Student: One acidic residue catches my eye on this target: a lone glutamate in a loop near the chain's end, among small residues such as glycine and alanine. The target is the protein-export chaperone SecB from Caulobacteraceae, and the binder is a nanobody. These are the starting sequences.
Target, SecB: MDVRPEVDMGVEMNAKGRPDGLFEVDLKLSVKATNPEGPVFNIELVYGGLFQLANVPQHMVEPTLLVECPRYLFPFARRIVADVTADGGFFPPFMVEPIDFAALYMSQKASGAIGETAGQA
Binder, starting nanobody: QVQLQQSGGGLVQAGGSLRLSCAASGRTSTLLLMGWFRQAPGKEREFVGGIKLLSGRTTYADSVRGRFTISRDDAKATVYLQMNSLKPEDTAVYYCATSYFNRFSSASEGYDIWGQGTQVTVSS

The two are predicted to dock like this:
């Protein structure tokens, strides 16, 4: 009998500027797999990239960094999670499902969580 | 290299108002956070308030909330601290600071570049 674990996934997007005019954008994936007997695996991945923004209006900079840039990072982060779970002996390897980064951005923006930890100020 | 030039400040009677300015020069397009701090003689530097430069979201220390307002002019790469209902306890050297990090911080270690400071004196 094939007992599939229950998977709980967290996603965060962050950006940091650089003196050289580039932005660092991080995609954080938290993947926790459990079954009735306990935890199966727990993965914390931060996958980052360097991005240059050209001719982006100021009001579009934040959506570009926190929606568009994570879309470019996602295939690589998905591959790393699949490879790590395969190397850990989990079959089939875990493939992170497509993420609606625009929806997450809007949700995190409404809660004030974009680029900050709640309660720090 | 990014530099912060402060202006405004001076002597004002209690209950009065002042507006401080902090103008950034150099490559400012990747600065994500601006903060205001103040330091009275013999005291530690304290956080006054901050603004996220992409979203415009602000935060304030409890001691100034409702009296101080942070605003910005993106075209001039300038941030302002409007200080109203000033009290003698507000007397301090005020510093602006900026960060490449898109997270509010009340600690001075969270800021990469600092202005030169400007004196604000509130007489009773």
């Amino acid at each position: 009998m094939d007992v599939r674990p229950e998977v709980d996934m967290g996603v965060e997007m962050n950006a940091k500027g650089r003196p050289d005019g580039l932005f660092e954008v991080d995609l954080k994936l938290s993947v926790k797999a459990t079954n009735p007997e306990g935890p199966v695996f727990n993965i914390e991945l931060v996958y980052g990239g360097l991005f240059q923004l050209a001719n982006v209006p100021q009001h579009m900079v934040e959506p570009t960094l926190l929606v568009e840039c994570p879309r470019y990072l996602f295939p690589f982060a998905r591959r790393i999670v699949a490879d790590v779970t395969a190397d850990g002996g989990f079959f089939p390897p875990f493939m992170v499902e497509p993420i609606d980064f625009a929806a997450l951005y809007m949700s995190q923006k409404a809660s004030g969580a974009i680029g900050e930890t709640a309660g720090q100020a | 290299q990014v530099q912060l030039q402060q202006s405004g400040g001076g002597l004002v009677q209690a209950g009065g108002s002042l507006r401080l300015s902090c103008a950034a020069s150099g490559r400012t397009s990747t600065l994500l956070l601006m903060g205001w701090f103040r330091q009275a003689p013999g005291k530690e530097r304290e956080f006054v308030g901050g603004i996220k430069l992409l979203s415009g979201r602000t935060t304030y220390a409890d001691s100034v909330r409702g009296r101080f307002t942070i605003s910005r002019d993106d075209a001039k790469a300038t941030v302002y601290l409007q200080m109203n209902s000033l009290k003698p306890e507000d007397t301090a050297v005020y510093y602006c600071a900026t960060s490449y990090f898109n997270r509010f911080s009340s600690a001075s270690e969270g800021y990469d570049i600092w202005g030169q400071g400007t004196q604000v004196t509130v007489s009773s």
So the glutamate is Glu116. What could a binder offer it?

Tutor: A positive charge is the obvious idea, and hydrogen bonds to the loop's backbone are another. Treat every structure and every verdict here as a computed prediction; no binding has been measured. Residues are numbered straight along each chain, not by an antibody scheme. The starting nanobody is the first parent sequence, and the model finds no placement for it that can be trusted.

Student: Start with S55Y, in the binder's CDR2. What does a large aromatic do there?

Tutor: The candidate scores below the parent sequence in the predictions, so Ser55 stays. Neither version has a dependable pose, so no contact explains the result. Tyrosine's extra bulk may simply not suit this position.

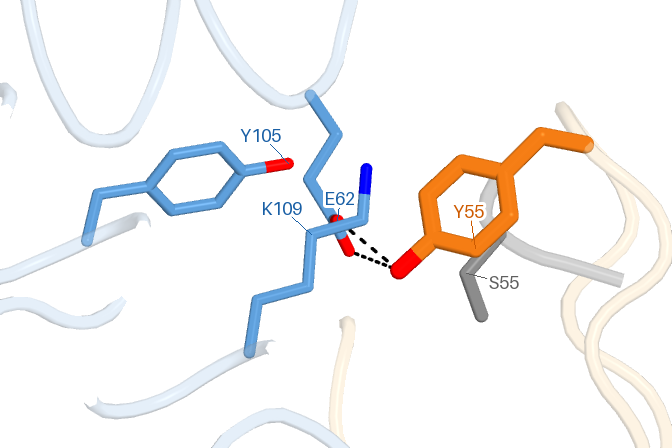
S55Y, with the old side chain in gray, the new one in orange and target residues Glu62, Tyr105 and Lys109 in blue. The close-ups each come from a single predicted structure, whose polar contacts are dashed; some don't hold up in repeat predictions, and the text doesn't count them.

Student: Next is Y100R, in CDR3: an aromatic ring traded for a positive charge.

Tutor: It is computed to be unfavorable, and the parent sequence is unchanged. The binder's position on SecB is still unsettled, so the cause is open. Losing the aromatic ring is one plausible reason.

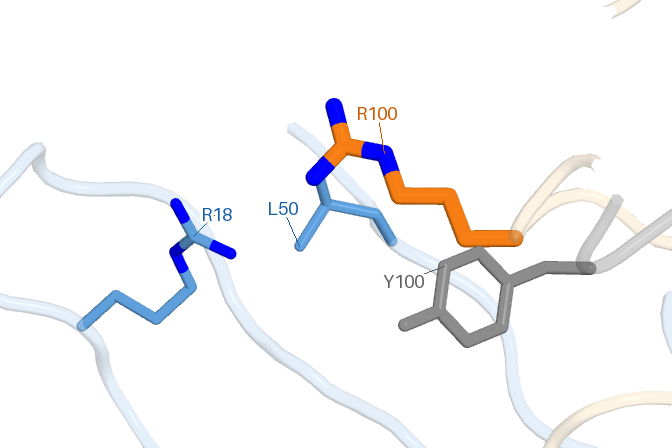
Y100R, shown near target residues Arg18 and Leu50.

Student: And F104D, also in CDR3?

Tutor: That is a predicted loss, and Phe104 remains. No reliable contacts exist before or after the swap. Still, it replaces a greasy ring with a small negative charge, which would cost any nonpolar packing there.

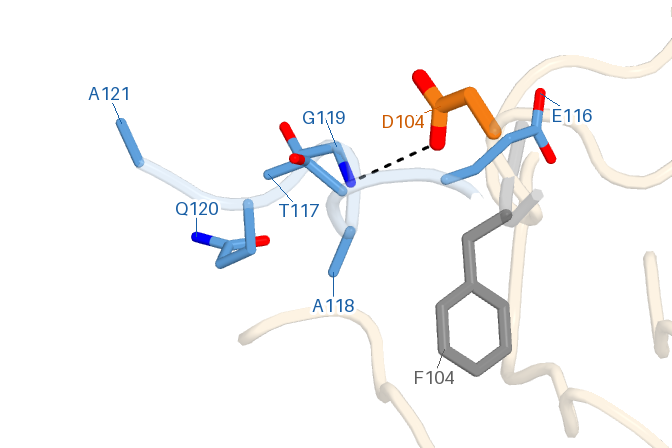
F104D, shown near target residues Glu116 to Ala121.

Student: What about T30R in CDR1?

Tutor: The model makes this candidate less likely to bind than the parent sequence, which carries on. Without a trusted pose, we can't say what Thr30 or Arg30 touches. The added size and charge may be unwelcome.

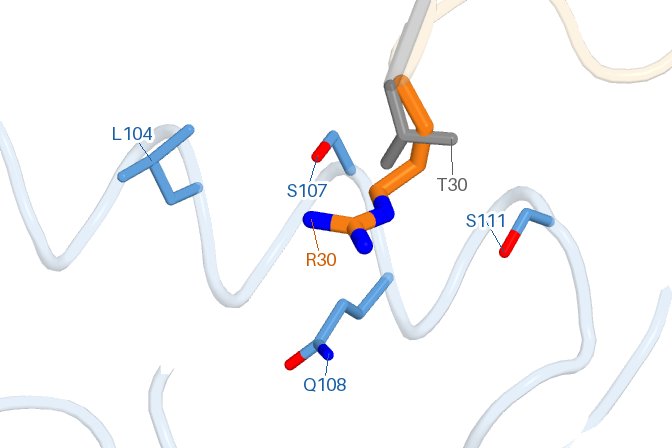
T30R, shown near target residues Leu104, Ser107, Gln108 and Ser111.

Student: Now two swaps together: R57W in CDR2 and S106L in CDR3. Both add nonpolar surface.

Tutor: The pair scores below the parent sequence by prediction, and neither swap is kept. The interface is undefined in both versions, and the swaps aren't separated. Extra greasiness, at least in this combination, isn't rewarded.

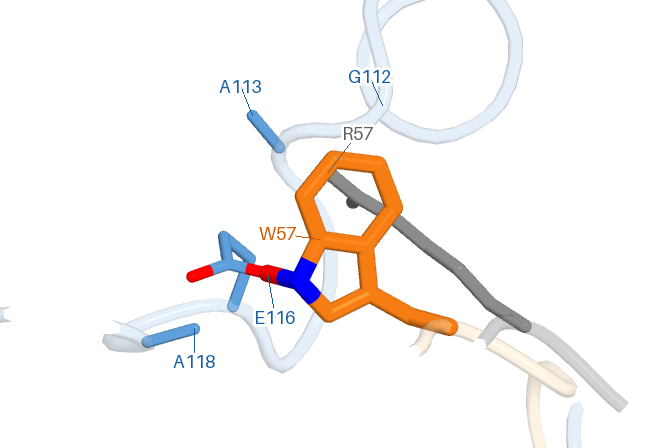
R57W, shown near target residues Gly112, Ala113, Glu116 and Ala118.

Student: T30I in CDR1 with S105F in CDR3?

Tutor: Also computed to be unfavorable, so both original residues stay. Each swap gives up a hydroxyl for a nonpolar side chain, which may hurt, but there is no steady contact map to show which one matters.

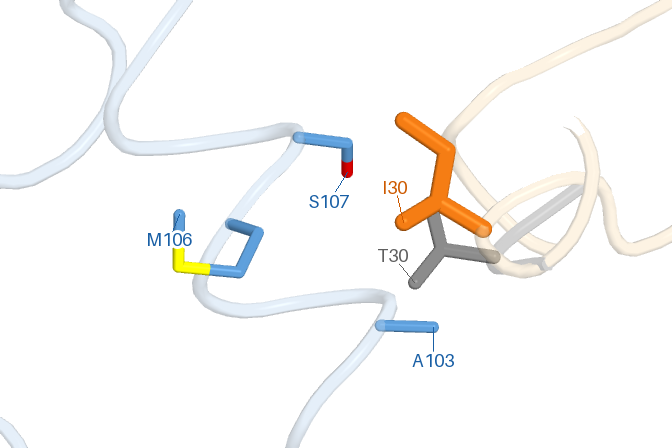
T30I, shown near target residues Ala103, Met106 and Ser107.

Student: R57T in CDR2 and F104R in CDR3, then. One removes a positive charge and the other adds one.

Tutor: Together they give a predicted loss, and the parent sequence is still the starting nanobody. The contacts are again unresolved. Moving the charge from one loop to the other doesn't seem to be a neutral exchange, though the blame can't be divided.

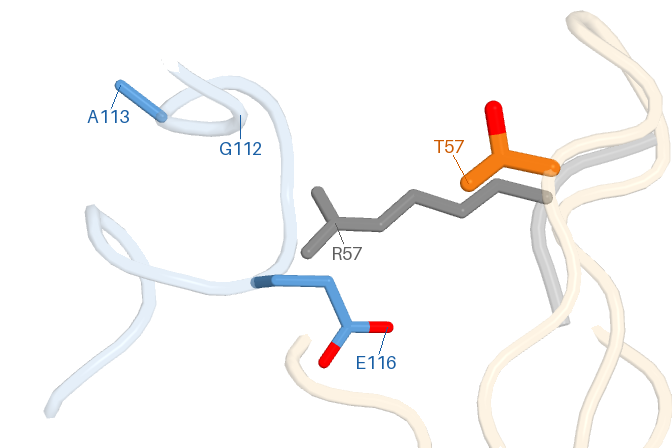
R57T, shown near target residues Gly112, Ala113 and Glu116.

Student: L32D in CDR1 with K52R in CDR2. The second keeps the positive charge.

Tutor: This candidate scores far above the parent sequence in the predictions and becomes the new parent. It also has a pose worth reading. The binder's Arg52 lies against the target's Glu116, and its side chain hydrogen-bonds to the backbone of Thr117. Asp32 makes no lasting contact. Arginine can form more hydrogen bonds than lysine, which may help, but the swaps came together, so L32D could matter too.

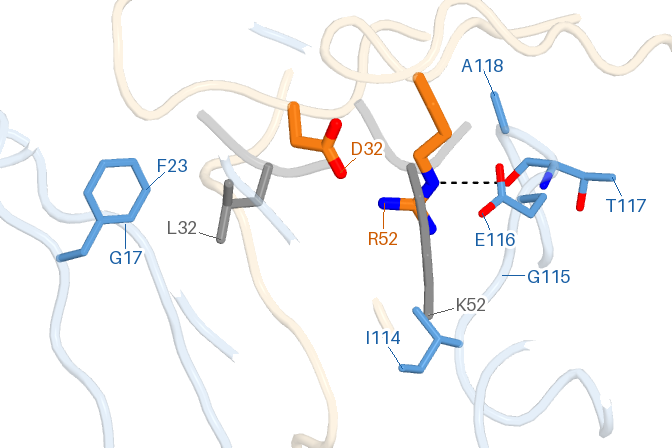
L32D and K52R, shown near target residues including Phe23, Glu116 and Thr117.

Student: With that parent, try R52V in CDR2 and F104Y in CDR3.

Tutor: The predicted loss is large, and the parent sequence holds. Before the swaps, Arg52 has the contacts just described and Phe104 sits against the target's Asn14. Afterwards the trusted pose is gone. Valine has neither charge nor hydrogen-bonding groups in its side chain, so R52V is a reasonable suspect, but this pair doesn't prove it.

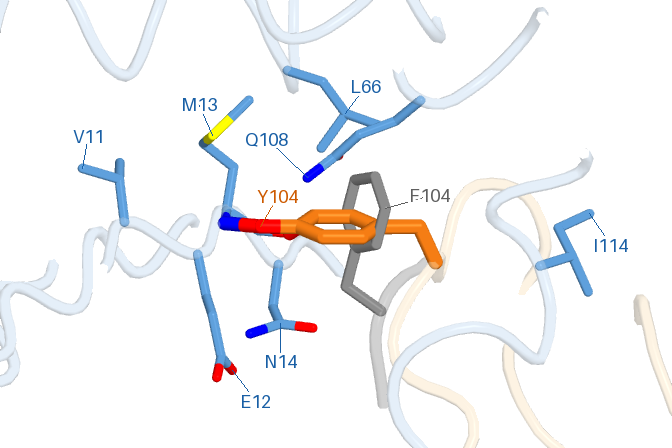
F104Y, shown near target residues including Met13, Asn14 and Leu66.

Student: T30A in CDR1 and N102Y in CDR3?

Tutor: By the model, this one is far less likely to bind, and neither swap is adopted. In the parent, Thr30 touches the target's Gly17, Gly21 and Phe23, and its side chain hydrogen-bonds to the backbone of Arg18. Asn102 rests on Lys16. The candidate has no dependable pose. Alanine can't supply Thr30's hydroxyl, which may be part of the cost; the share owed to N102Y is unknown.

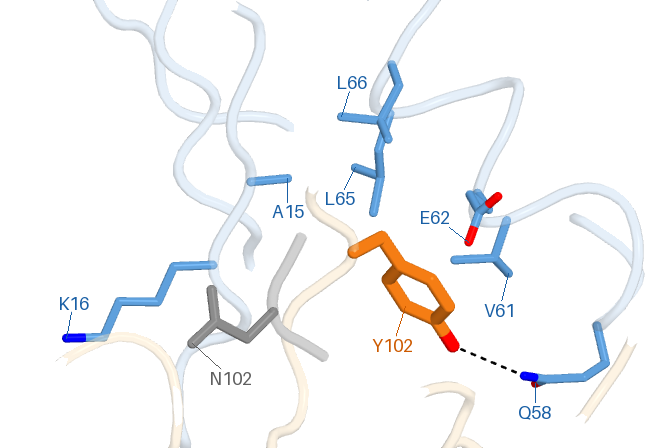
N102Y, shown near target residues including Lys16, Glu62 and Leu66.

Student: R103G, in CDR3, strips a whole side chain. What does that do?

Tutor: It is computed to be favorable, and Gly103 joins the parent sequence. That is surprising, because Arg103 has a salt bridge with the target's Glu62 and also touches Leu66 and Ile114. All of that goes, while the backbone hydrogen bond with Ala15 survives. Elsewhere, the binder's Tyr111 gains a hydrogen bond to the backbone of Ala118, and Phe101 loses its contact with Lys16. These contacts don't readily explain the gain.

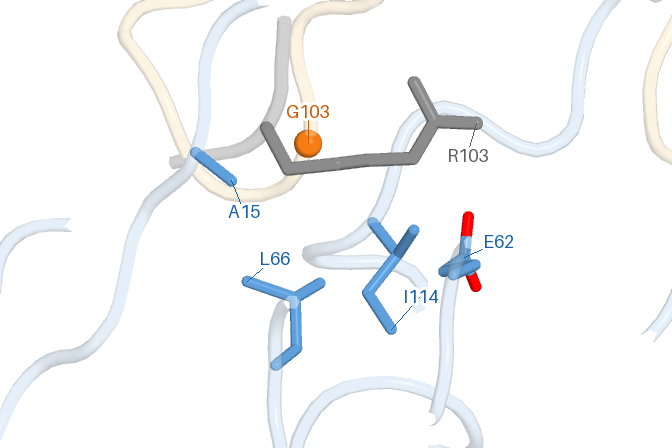
R103G, shown near target residues Ala15, Glu62, Leu66 and Ile114.

Student: Now L54F in CDR2, one nonpolar side chain for another.

Tutor: A predicted gain, so Phe54 enters the parent sequence. Leu54 touches the target's Gln58 and Val61; Phe54 keeps both and reaches Phe23 as well. The larger aromatic surface probably helps.

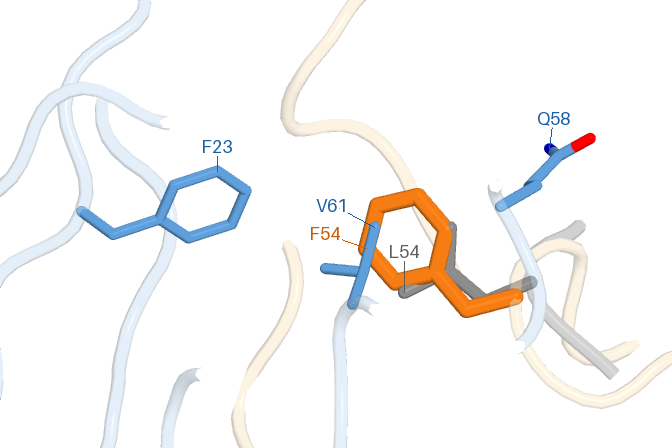
L54F, shown near target residues Phe23, Gln58 and Val61.

Student: And F54V, at the same position?

Tutor: It scores far below the parent sequence by prediction, and Phe54 stays. Val54 still touches Val61 and picks up Glu62, but loses Phe23 and Gln58. Valine is probably too small to cover the same surface.

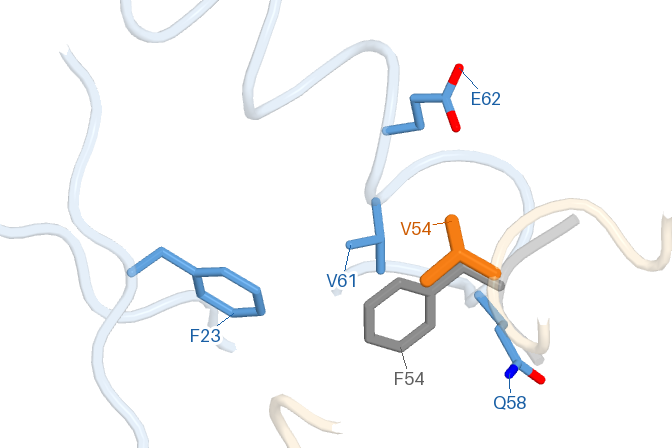
F54V, shown near target residues Phe23, Gln58, Val61 and Glu62.

Student: L33V in CDR1 and Y100L in CDR3?

Tutor: Strongly unfavorable, as computed, and the parent is retained. There, Leu33 meets the target's Ala118, and Tyr100 covers Gly17, Arg18 and Pro19. The pair of swaps leaves no trustworthy pose. Leucine lacks tyrosine's ring and hydroxyl, a likely cost, though L33V may contribute.

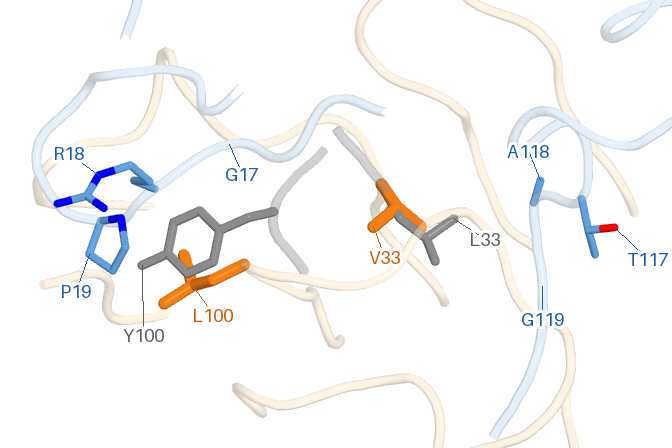
L33V and Y100L, shown near target residues including Arg18, Pro19 and Ala118.

Student: R52K and F54H, both in CDR2. The charge stays, and so does a ring.

Tutor: Even so, the model predicts a large loss, and both parent residues remain. Arg52 now sits against the target's Gly115, while Phe54 covers Phe23, Gln58 and Val61. Neither set of contacts survives in a reliable form. Histidine is more polar than phenylalanine, so it may suit this nonpolar contact less, but the two effects can't be separated.

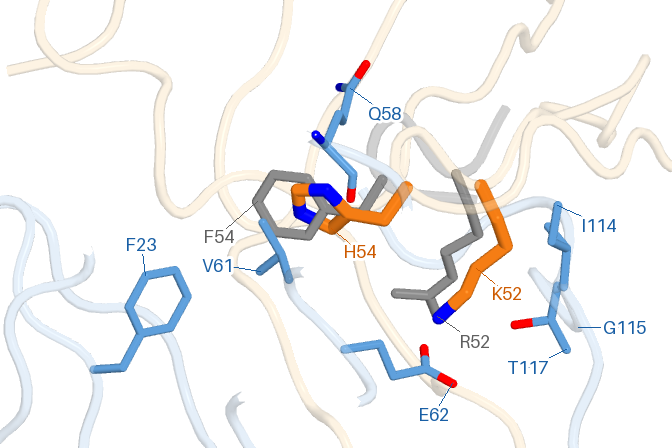
R52K and F54H, shown near target residues including Phe23, Val61 and Gly115.

Student: Then F54W: would a still larger aromatic do better?

Tutor: No, it scores below the parent sequence in the predictions, though the drop is smaller than with F54V. Trp54 keeps Phe23, Gln58 and Val61 and adds Leu65. Meanwhile, the binder's Arg72 loses its hydrogen bond to Gln58, and Phe101 loses its contact with Phe23. Tryptophan's bulk may disturb those neighbors, so Phe54 stays.

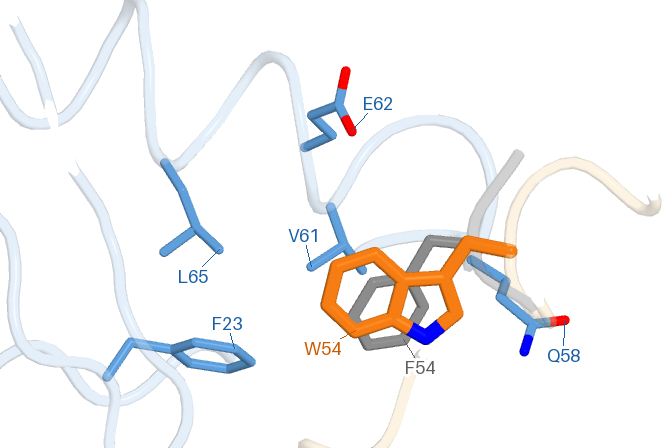
F54W, shown near target residues Phe23, Gln58, Val61, Glu62 and Leu65.

Student: G103R and F104Y, both in CDR3. Does restoring the arginine help?

Tutor: The candidate comes out about level with the parent sequence, by prediction, and isn't carried forward. Arg103 forms salt bridges with the target's Glu62 and Glu116. Tyr104 touches Asn14, Ala15 and Lys16 and hydrogen-bonds to Asp26, where Phe104 has only slight contact with Met13 and Asn14. Ser105 gains a backbone hydrogen bond to Asn14, but Asn102 loses Lys16. So many new contacts with no predicted gain suggest a hidden cost, perhaps that of pulling charged groups out of water.

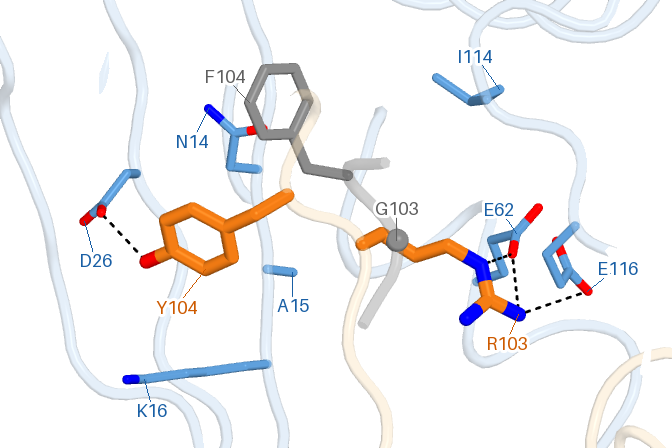
G103R and F104Y, shown near target residues including Asn14, Asp26, Glu62 and Glu116.

Student: T59A in CDR2 with G103T in CDR3?

Tutor: This pair is computed to be favorable and becomes the parent sequence. Thr59 has no lasting contact, whereas Ala59 touches the target's Ile114. Thr103 keeps the backbone hydrogen bond with Ala15, and its side chain adds hydrogen bonds to Asn14 and to Ala15's backbone. A small polar side chain seems to fit here. The whole pose also shifts: Arg52 now hydrogen-bonds to the backbone of Ala113, while Arg72 loses Gln58 again. The gain therefore belongs to the pair, not to either swap.

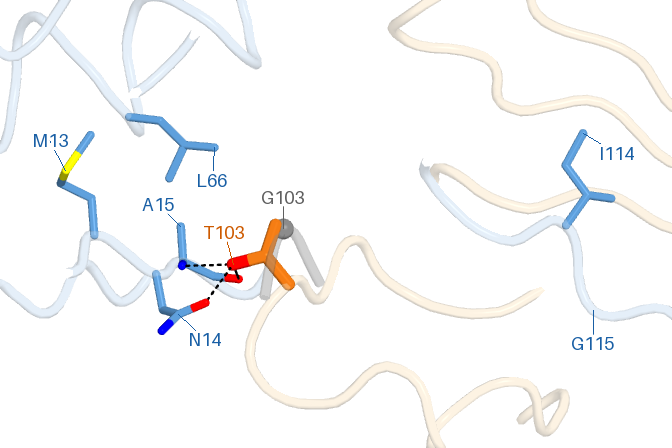
G103T, shown near target residues including Asn14, Ala15 and Ile114.

Student: So where does that leave the best design?

Tutor: With this parent sequence, which carries L32D, K52R, L54F, T59A and R103T relative to the start. It is predicted to bind far better than the starting nanobody, with an interface the model is confident about.
Best design: QVQLQQSGGGLVQAGGSLRLSCAASGRTSTLDLMGWFRQAPGKEREFVGGIRLFSGRTAYADSVRGRFTISRDDAKATVYLQMNSLKPEDTAVYYCATSYFNTFSSASEGYDIWGQGTQVTVSS

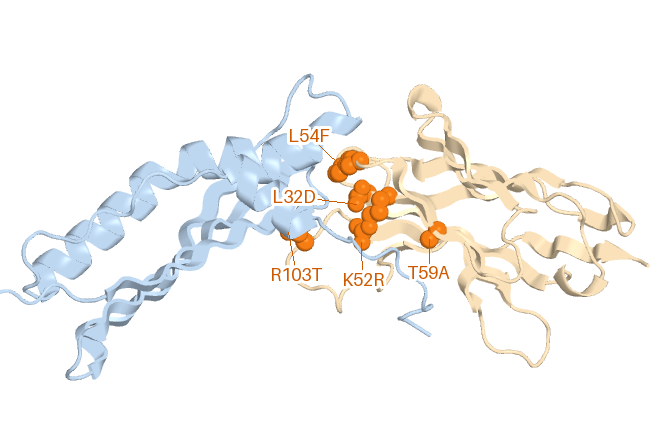
The whole complex, with the target in pale blue, the binder in pale orange and the side chains that differ from the start as orange spheres.

Student: What does this target want from a binder, then?

Tutor: The predictions favor a phenylalanine at binder position 54, against the target's Phe23, Gln58 and Val61. This is the clearest lesson: leucine and valine do worse, and so does tryptophan, so avoid going smaller or larger. Position 52 favors arginine, facing the loop from Ala113 to Thr117, though its contacts there shift between poses and every swap at 52 came with another. Threonine suits position 30, near Gly17, Arg18 and Phe23; arginine, isoleucine and alanine all fare worse, the last two in pairs. Tyr100 covers Gly17, Arg18 and Pro19, and neither arginine nor leucine replaces it well, though leucine was tested only in a pair.

At position 103, small residues look better than arginine, despite its salt bridges. Position 104 favors an aromatic: aspartate does worse, as does arginine in a pair, while tyrosine's case is unsettled. Keep Arg57 too, which hydrogen-bonds to Gly112's backbone in the best design, though its replacements were only tried in pairs. Above all, don't judge a swap by counting its contacts: R103G loses several and still gains in the predictions.